Side-chain edits in a nanobody against a benzoate catabolism regulator

An aspartate near the end of a helix stood out at this site, a charged residue with nonpolar side chains and a loop close by. It belonged to the target, the anaerobic benzoate catabolism transcriptional regulator from Coriobacteriia.

The target sequence, possibly a single domain, was: MDESRFRNTRIELGSTIKRLRVAQGLSQRKLALMIGMDYSYICNIENGRANASIDALLKIADGLGVRLRDLIP

The starting nanobody, numbered sequentially along its chain, was: EVQLVESGGGLVQPGGSLRLSCAASGFTFSDSFFSWVRQAPGKGLEWIGRIGVLGYALYNPSLKSLVTISRDNSKNTLYLQMNSLRAEDTATYYCAKSRFGLRGGIISEVFDYWGQGTTVTVSS

The two are predicted to dock like this:
């Protein structure tokens, strides 16, 4: 199994999250506080370092005003 | 057919509080994002805030201390609580069914349907 494809997908996912967050003037810390999520987990998701759970992505999507499908590459 | 109906507006004294309601029908309320927007007489539209499906709300920073947005999925109703009202809060208040769209790399909020508005007048 070529794990580089998993990492590339996580990087694309994280990039989309970052773009949406920055466009709305939200810091990582403010987003974390809003949705009750750990700040470092958001940071790792945005940088493609975490295998984010579906529940985590649902919270992030809701906080950013989008549907889950808008985050998925 | 989609309907959004605001209510709860009226005359209120400075320093007072008011809760506006937005009753929704014709679509699945629990799957939808909503925004509140206001327009003071002779002014442009001012975004107040939005609320997501899970209840997470984002507010206009200039209004954050004055307003709270909530939703009750069992009643298909969106609320705007306003506190410490001043004359400058006199406006027509609208609810809108909204979402964010990605278009050519540009992220923007899209307002699919609007209510008719309810008028709040803050006067001594």

Structures and outcomes alike were computed, so a prediction, not an experiment, settled each comparison.

At the start, that aspartate, the target's Asp62, met the binder's CDR1 and CDR2 loops. CDR3 reached the target's Gly65 and the helix bearing Arg19 to Gln24. Each design was made from the running best and compared with it.

The first design carried V53I, in CDR2, and was predicted to bind better. Either residue hydrogen bonded through its backbone to the target's Asp62, so the contacts did not explain the gain. This became the running best.

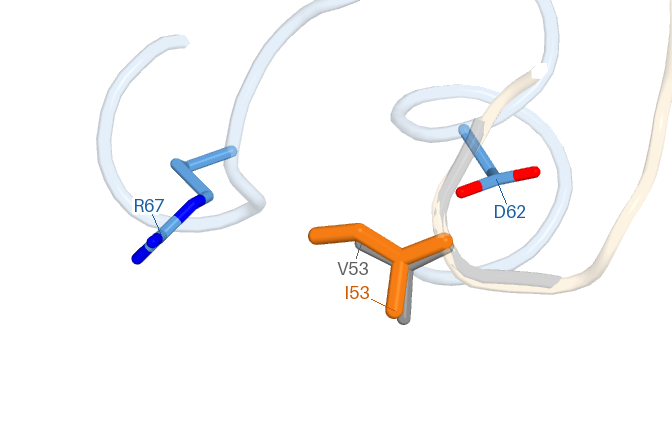
V53I is shown near target Asp62 and Arg67, with the old side chain gray, the new one orange and target residues blue. Throughout, dashed lines are the polar contacts of just the one model drawn; the text follows the consensus of the predictions, so the two can differ.

With L102I, in CDR3, predicted affinity was about the same. Leucine had touched the target's Leu20 and Asp70, and isoleucine kept only Leu20, suggesting that the Asp70 contact mattered little. Leucine stayed.

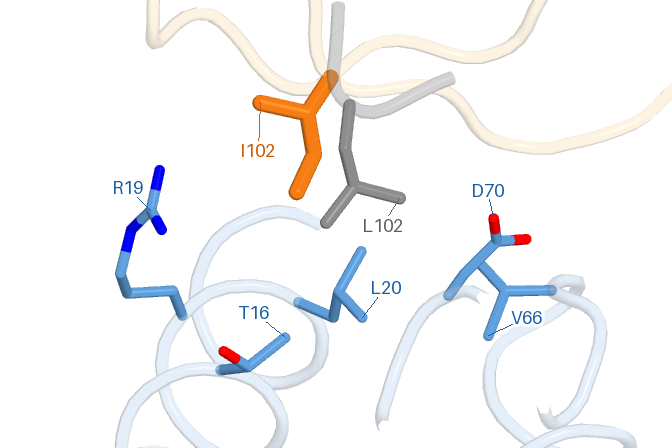
L102I is shown with target Arg19, Leu20 and Asp70.

Y56E, in CDR2, was strongly disfavored by the calculation. The tyrosine had rested against the target's Met34, Ile35, Lys59 and Asp62 and hydrogen bonded to the Ile35 backbone. The variant could not be placed reliably, perhaps because glutamate gave up the broad ring and brought a negative charge toward Asp62.

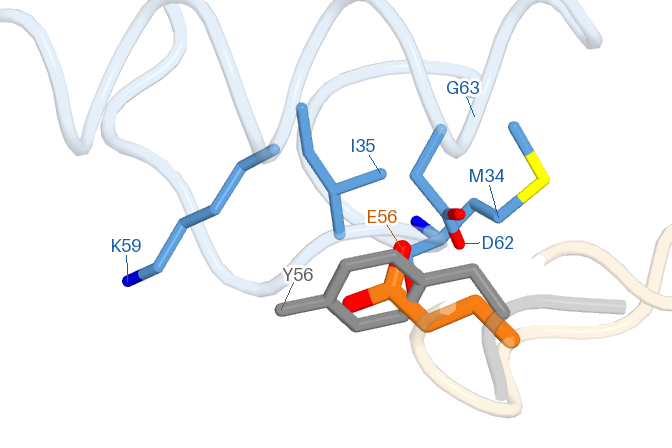
Y56E is laid onto the earlier design's pose, beside target Met34, Ile35, Lys59 and Asp62.

Pairing G52V with Y56V, both in CDR2, made predicted binding much weaker, with no dependable model of the complex. The glycine had only grazed the target's Asp62. Valine might have crowded that spot, or fallen short of the tyrosine's reach at binder position 56; the effects could not be separated.

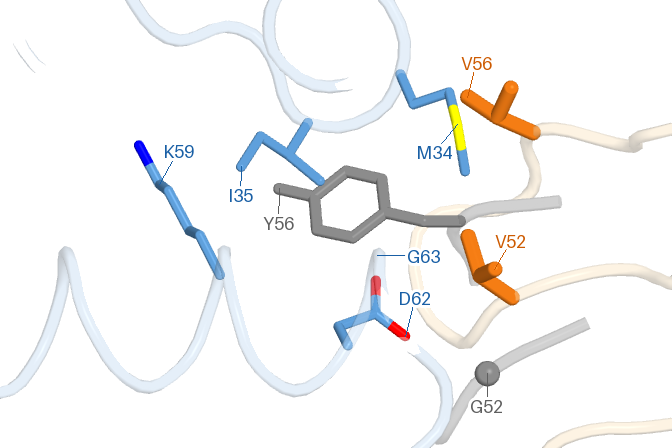
G52V and Y56V appear with target Met34, Ile35, Lys59 and Asp62.

The next design combined I53V with the CDR3 edit I107L, and the modelled interaction got weaker. Binder residue 53 kept its backbone bond, while residue 107 held the target's Leu20 but traded Arg19 and Ala23 for Gln24. The binder's Arg50 gained a hydrogen bond, and its Phe33 and Phe100 lost packing. Undoing the earlier gain at position 53 might alone have explained the decline.

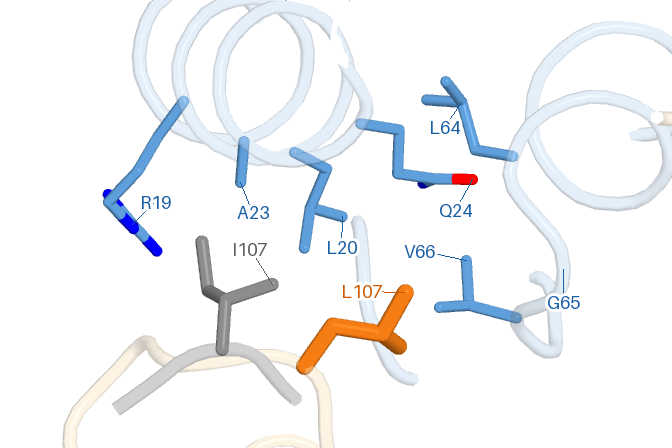
I107L is shown against target Arg19, Leu20, Ala23 and Gln24.

A design with F33E in CDR1 and L102K in CDR3 was predicted to bind far worse. The phenylalanine had covered the target's Asp62, Gly65 and Val66, and the leucine its Leu20 and Asp70. No reliable arrangement emerged. Burying charge in place of nonpolar packing was a plausible cost at either position.

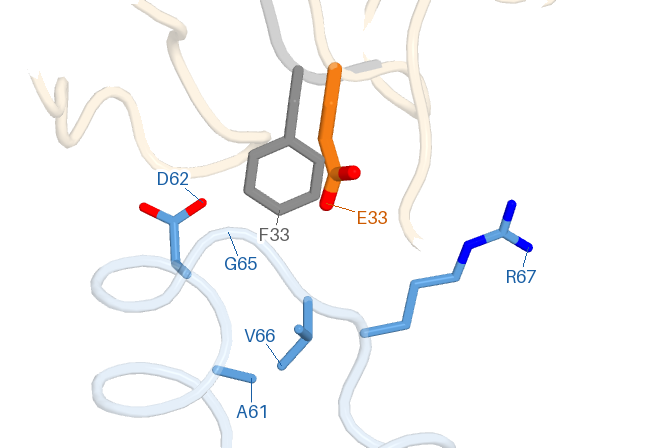
F33E is shown by target Asp62, Gly65 and Val66.

Predicted affinity was far lower with L54S, in CDR2. Leucine had both leaned on the target's Asp62 and bonded to it through the backbone, whereas the serine variant had no trustworthy placement. Since serine has the same backbone, the missing nonpolar bulk was the likelier cause.

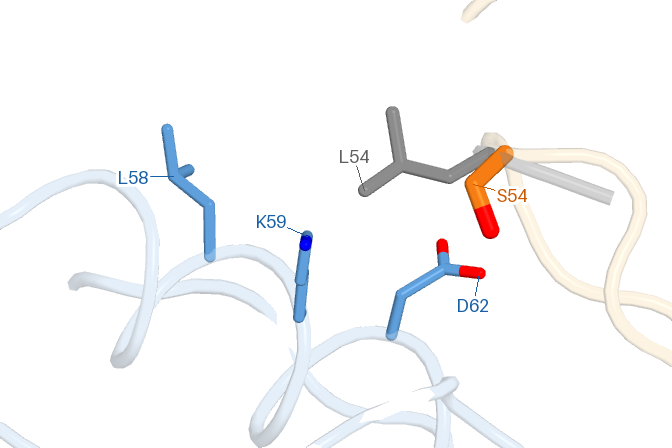
L54S is laid onto the earlier design's pose, near target Leu58, Lys59 and Asp62.

The calculation strongly disfavored Y56P together with L102T, leaving the bound arrangement uncertain. Proline lacked both the aromatic ring that had met the target's Met34 and Ile35 and the hydroxyl for hydrogen bonding, and it may have bent CDR2. Threonine offered less nonpolar surface to the target's Leu20. Either could have contributed.

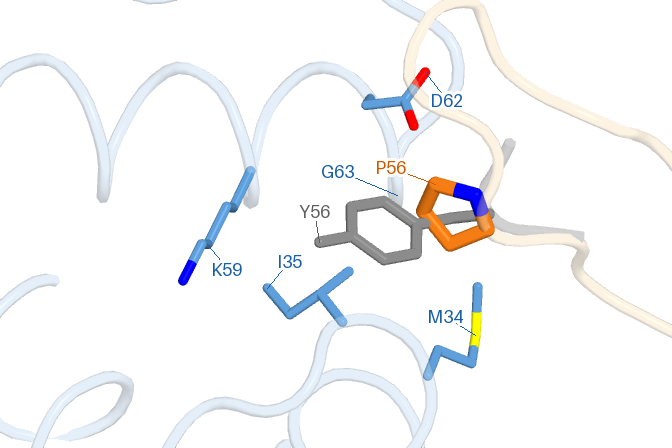
Y56P appears with target Met34, Ile35, Lys59 and Asp62.

With F100V and G101V, neighbors in CDR3, the modelled interaction got stronger. Binder residue 100 kept its backbone bond to the target's Gly65 and shifted its packing from Gln24 to Gly65 and Val66. Binder residue 101 made no lasting contact in either form. The binder's Arg50 gained contacts with the target's Leu64 and Gly65, although binder Leu102 and Ile107 lost some packing. Branched valines may have stiffened CDR3 or seated it better, but neither edit could be credited alone. Both were carried forward.

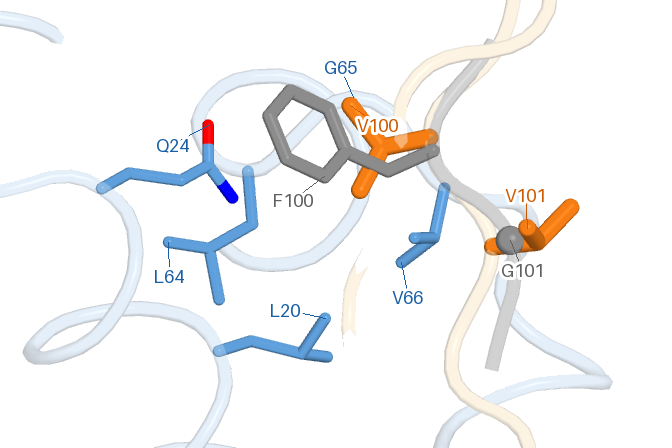
F100V and G101V are shown with target Gln24, Gly65 and Val66.

L54I lowered predicted affinity. Isoleucine kept the contacts with the target's Asp62 and touched its Leu58 instead of Lys59, while the binder's Gly55 and Tyr56 gained backbone bonds to Asp62. Those contacts did not account for the loss.

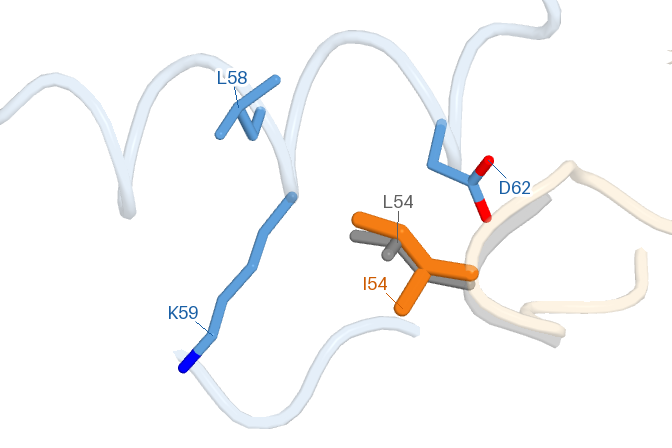
L54I is shown beside target Leu58, Lys59 and Asp62.

At the same position, the L54Q design was predicted to bind worse. Glutamine retained the packing and backbone bond at the target's Asp62 but lost Lys59. A polar side chain of similar size seemed only a partial substitute for leucine.

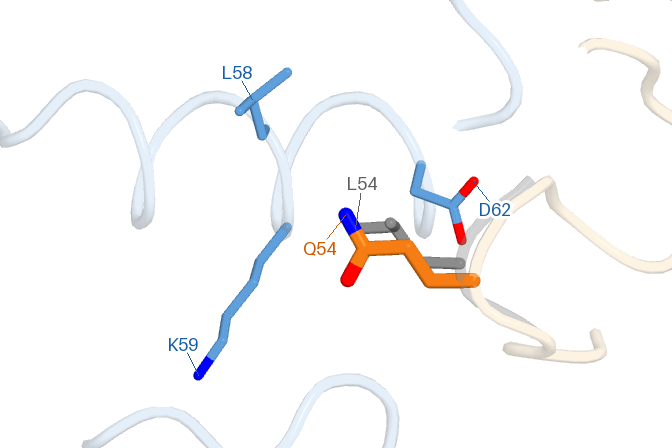
L54Q is shown beside target Leu58, Lys59 and Asp62.

I53K weakened predicted binding. The backbone bond to the target's Asp62 survived, and the binder's Ile107 even gained a contact with target Gln24, so the contacts gave no clear reason. One possibility was that lysine sat poorly near the target's positive Arg67.

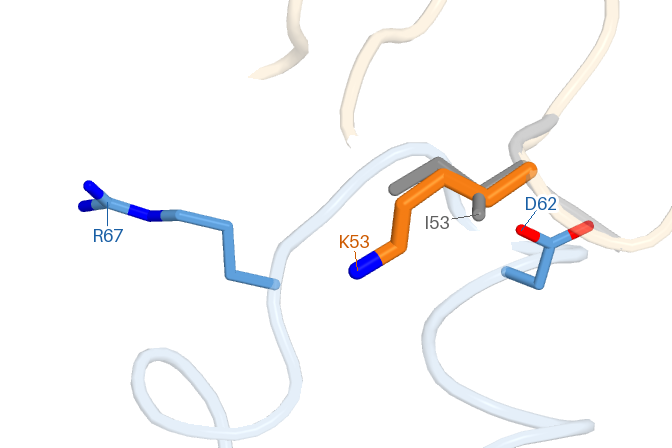
I53K appears near target Asp62 and Arg67.

Combining L54S with Y56F made the modelled interaction far weaker. Serine exchanged packing on the target's Asp62 for an added hydrogen bond. Phenylalanine still touched the target's Met34, Ile35 and Asp62, but lost Lys59 and, lacking a hydroxyl, the bond to the Ile35 backbone. The binder's Arg50 also released target Leu64. Because L54S alone had been very costly in an earlier design, the hydroxyl's worth remained unclear.

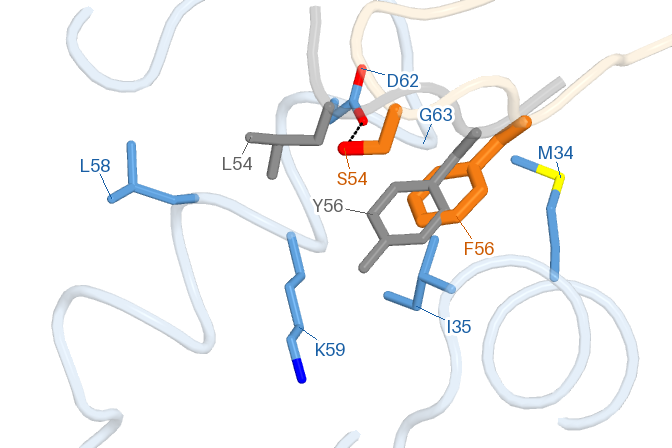
L54S and Y56F are shown with target Met34, Ile35, Lys59 and Asp62.

R50T, in CDR2, gave far lower predicted affinity. Arginine had lain against the target's Gly65 and hydrogen bonded to Gln24 and the backbones of Gly63 and Leu64, where a helix ends. Exposed carbonyls at such an end suit a long, positive donor. Threonine was presumably too short to reach them, and no convincing complex was obtained.

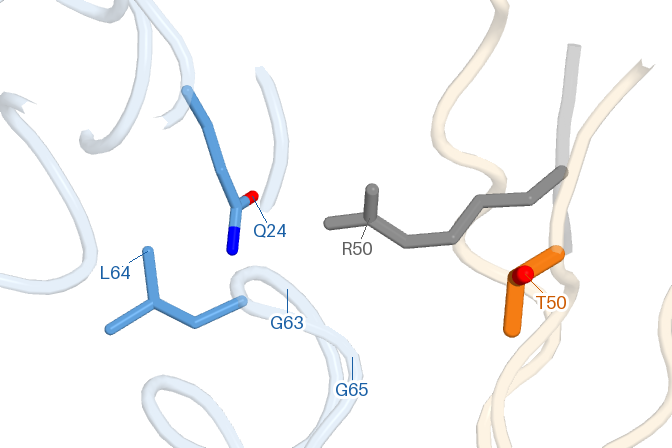
R50T is shown with target Gln24, Gly63, Leu64 and Gly65.

The calculation favored I107V, in CDR3. Valine kept isoleucine's contacts with the target's Leu20 and Ala23 and added Arg19, which the binder's Leu102 now touched too. The smaller side chain may have let the loop settle closer to the helix. This design became the running best.

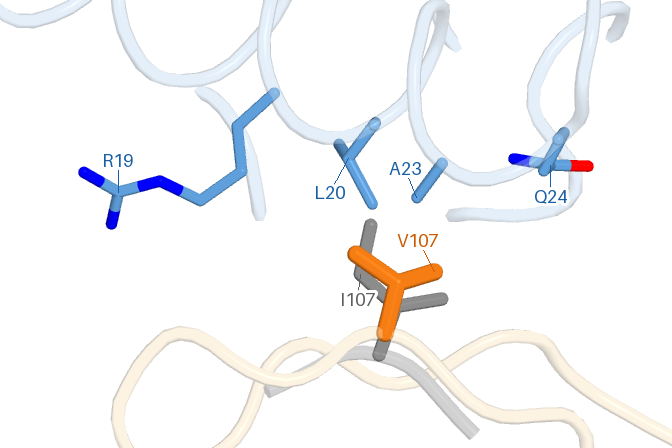
I107V is shown against target Arg19, Leu20 and Ala23.

F33M, in CDR1, left predicted binding essentially unchanged. Methionine covered the target's Gly65 and Val66 but not Asp62, which gained a backbone bond from the binder's Gly55. An aromatic ring appeared dispensable here, though phenylalanine was retained.

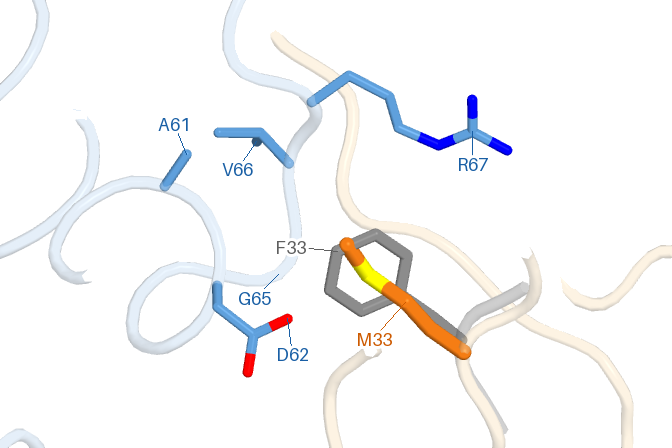
F33M appears by target Asp62, Gly65 and Val66.

A design with G52A and V100I was predicted to bind much worse. Alanine pressed on the target's Asp62, which glycine had only brushed, while isoleucine kept valine's contacts. The binder's Asp31 lost a salt bridge to target Arg67, and its Arg50 lost the bonds to target Gly63 and Leu64. Added bulk at either site may have nudged the binder out of place.

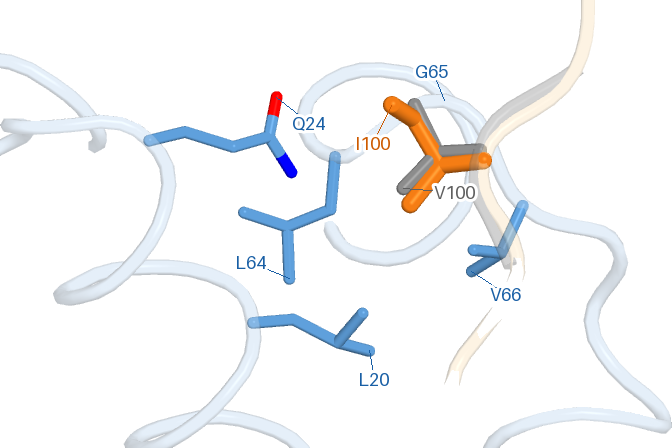
V100I is shown with target Gln24, Gly65 and Val66.

G52E with L54F, both in CDR2, sharply weakened predicted binding, and the variant could not be positioned with confidence. Glutamate may have crowded and repelled the target's Asp62, beside which glycine had fitted. Phenylalanine may equally have been too large for leucine's place against the target's Leu58 and Asp62.

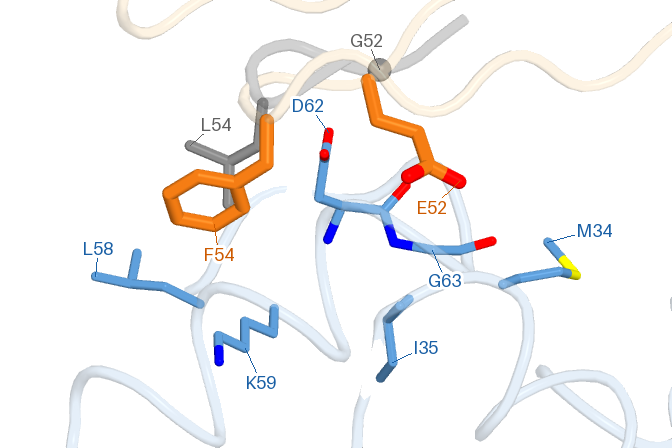
G52E and L54F appear with target Leu58, Lys59 and Asp62.

The best design overall carried V53I, F100V, G101V and I107V, and was predicted to bind far better than the start.

Its sequence was: EVQLVESGGGLVQPGGSLRLSCAASGFTFSDSFFSWVRQAPGKGLEWIGRIGILGYALYNPSLKSLVTISRDNSKNTLYLQMNSLRAEDTATYYCAKSRVVLRGGIVSEVFDYWGQGTTVTVSS

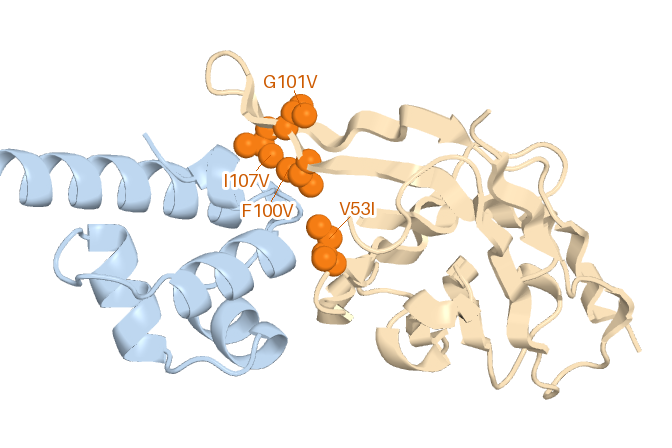
The whole final complex is shown with the target pale blue, the binder pale orange and side chains that differ from the start as orange spheres.

So what did this target want from a binder? The predictions favored a CDR2 fitted closely around the target's Asp62 and the end of its helix. On the binder, that meant Arg50 for long-reaching hydrogen bonds, Leu54 for nonpolar packing of a particular shape, and Tyr56 for a broad ring against target Met34 and Ile35. Isoleucine was preferred to valine or lysine at binder position 53.

In CDR3, the predictions favored compact valines, at 100 and 101 as a pair and at 107. Binder positions 33 and 102 each tolerated another nonpolar side chain. The clearest things to avoid were a short polar residue at 50 or 54 and an acid at 56. Every design that replaced the binder's Gly52 was also strongly disfavored, though always alongside another edit, so keeping glycine there was the cautious reading of the predictions.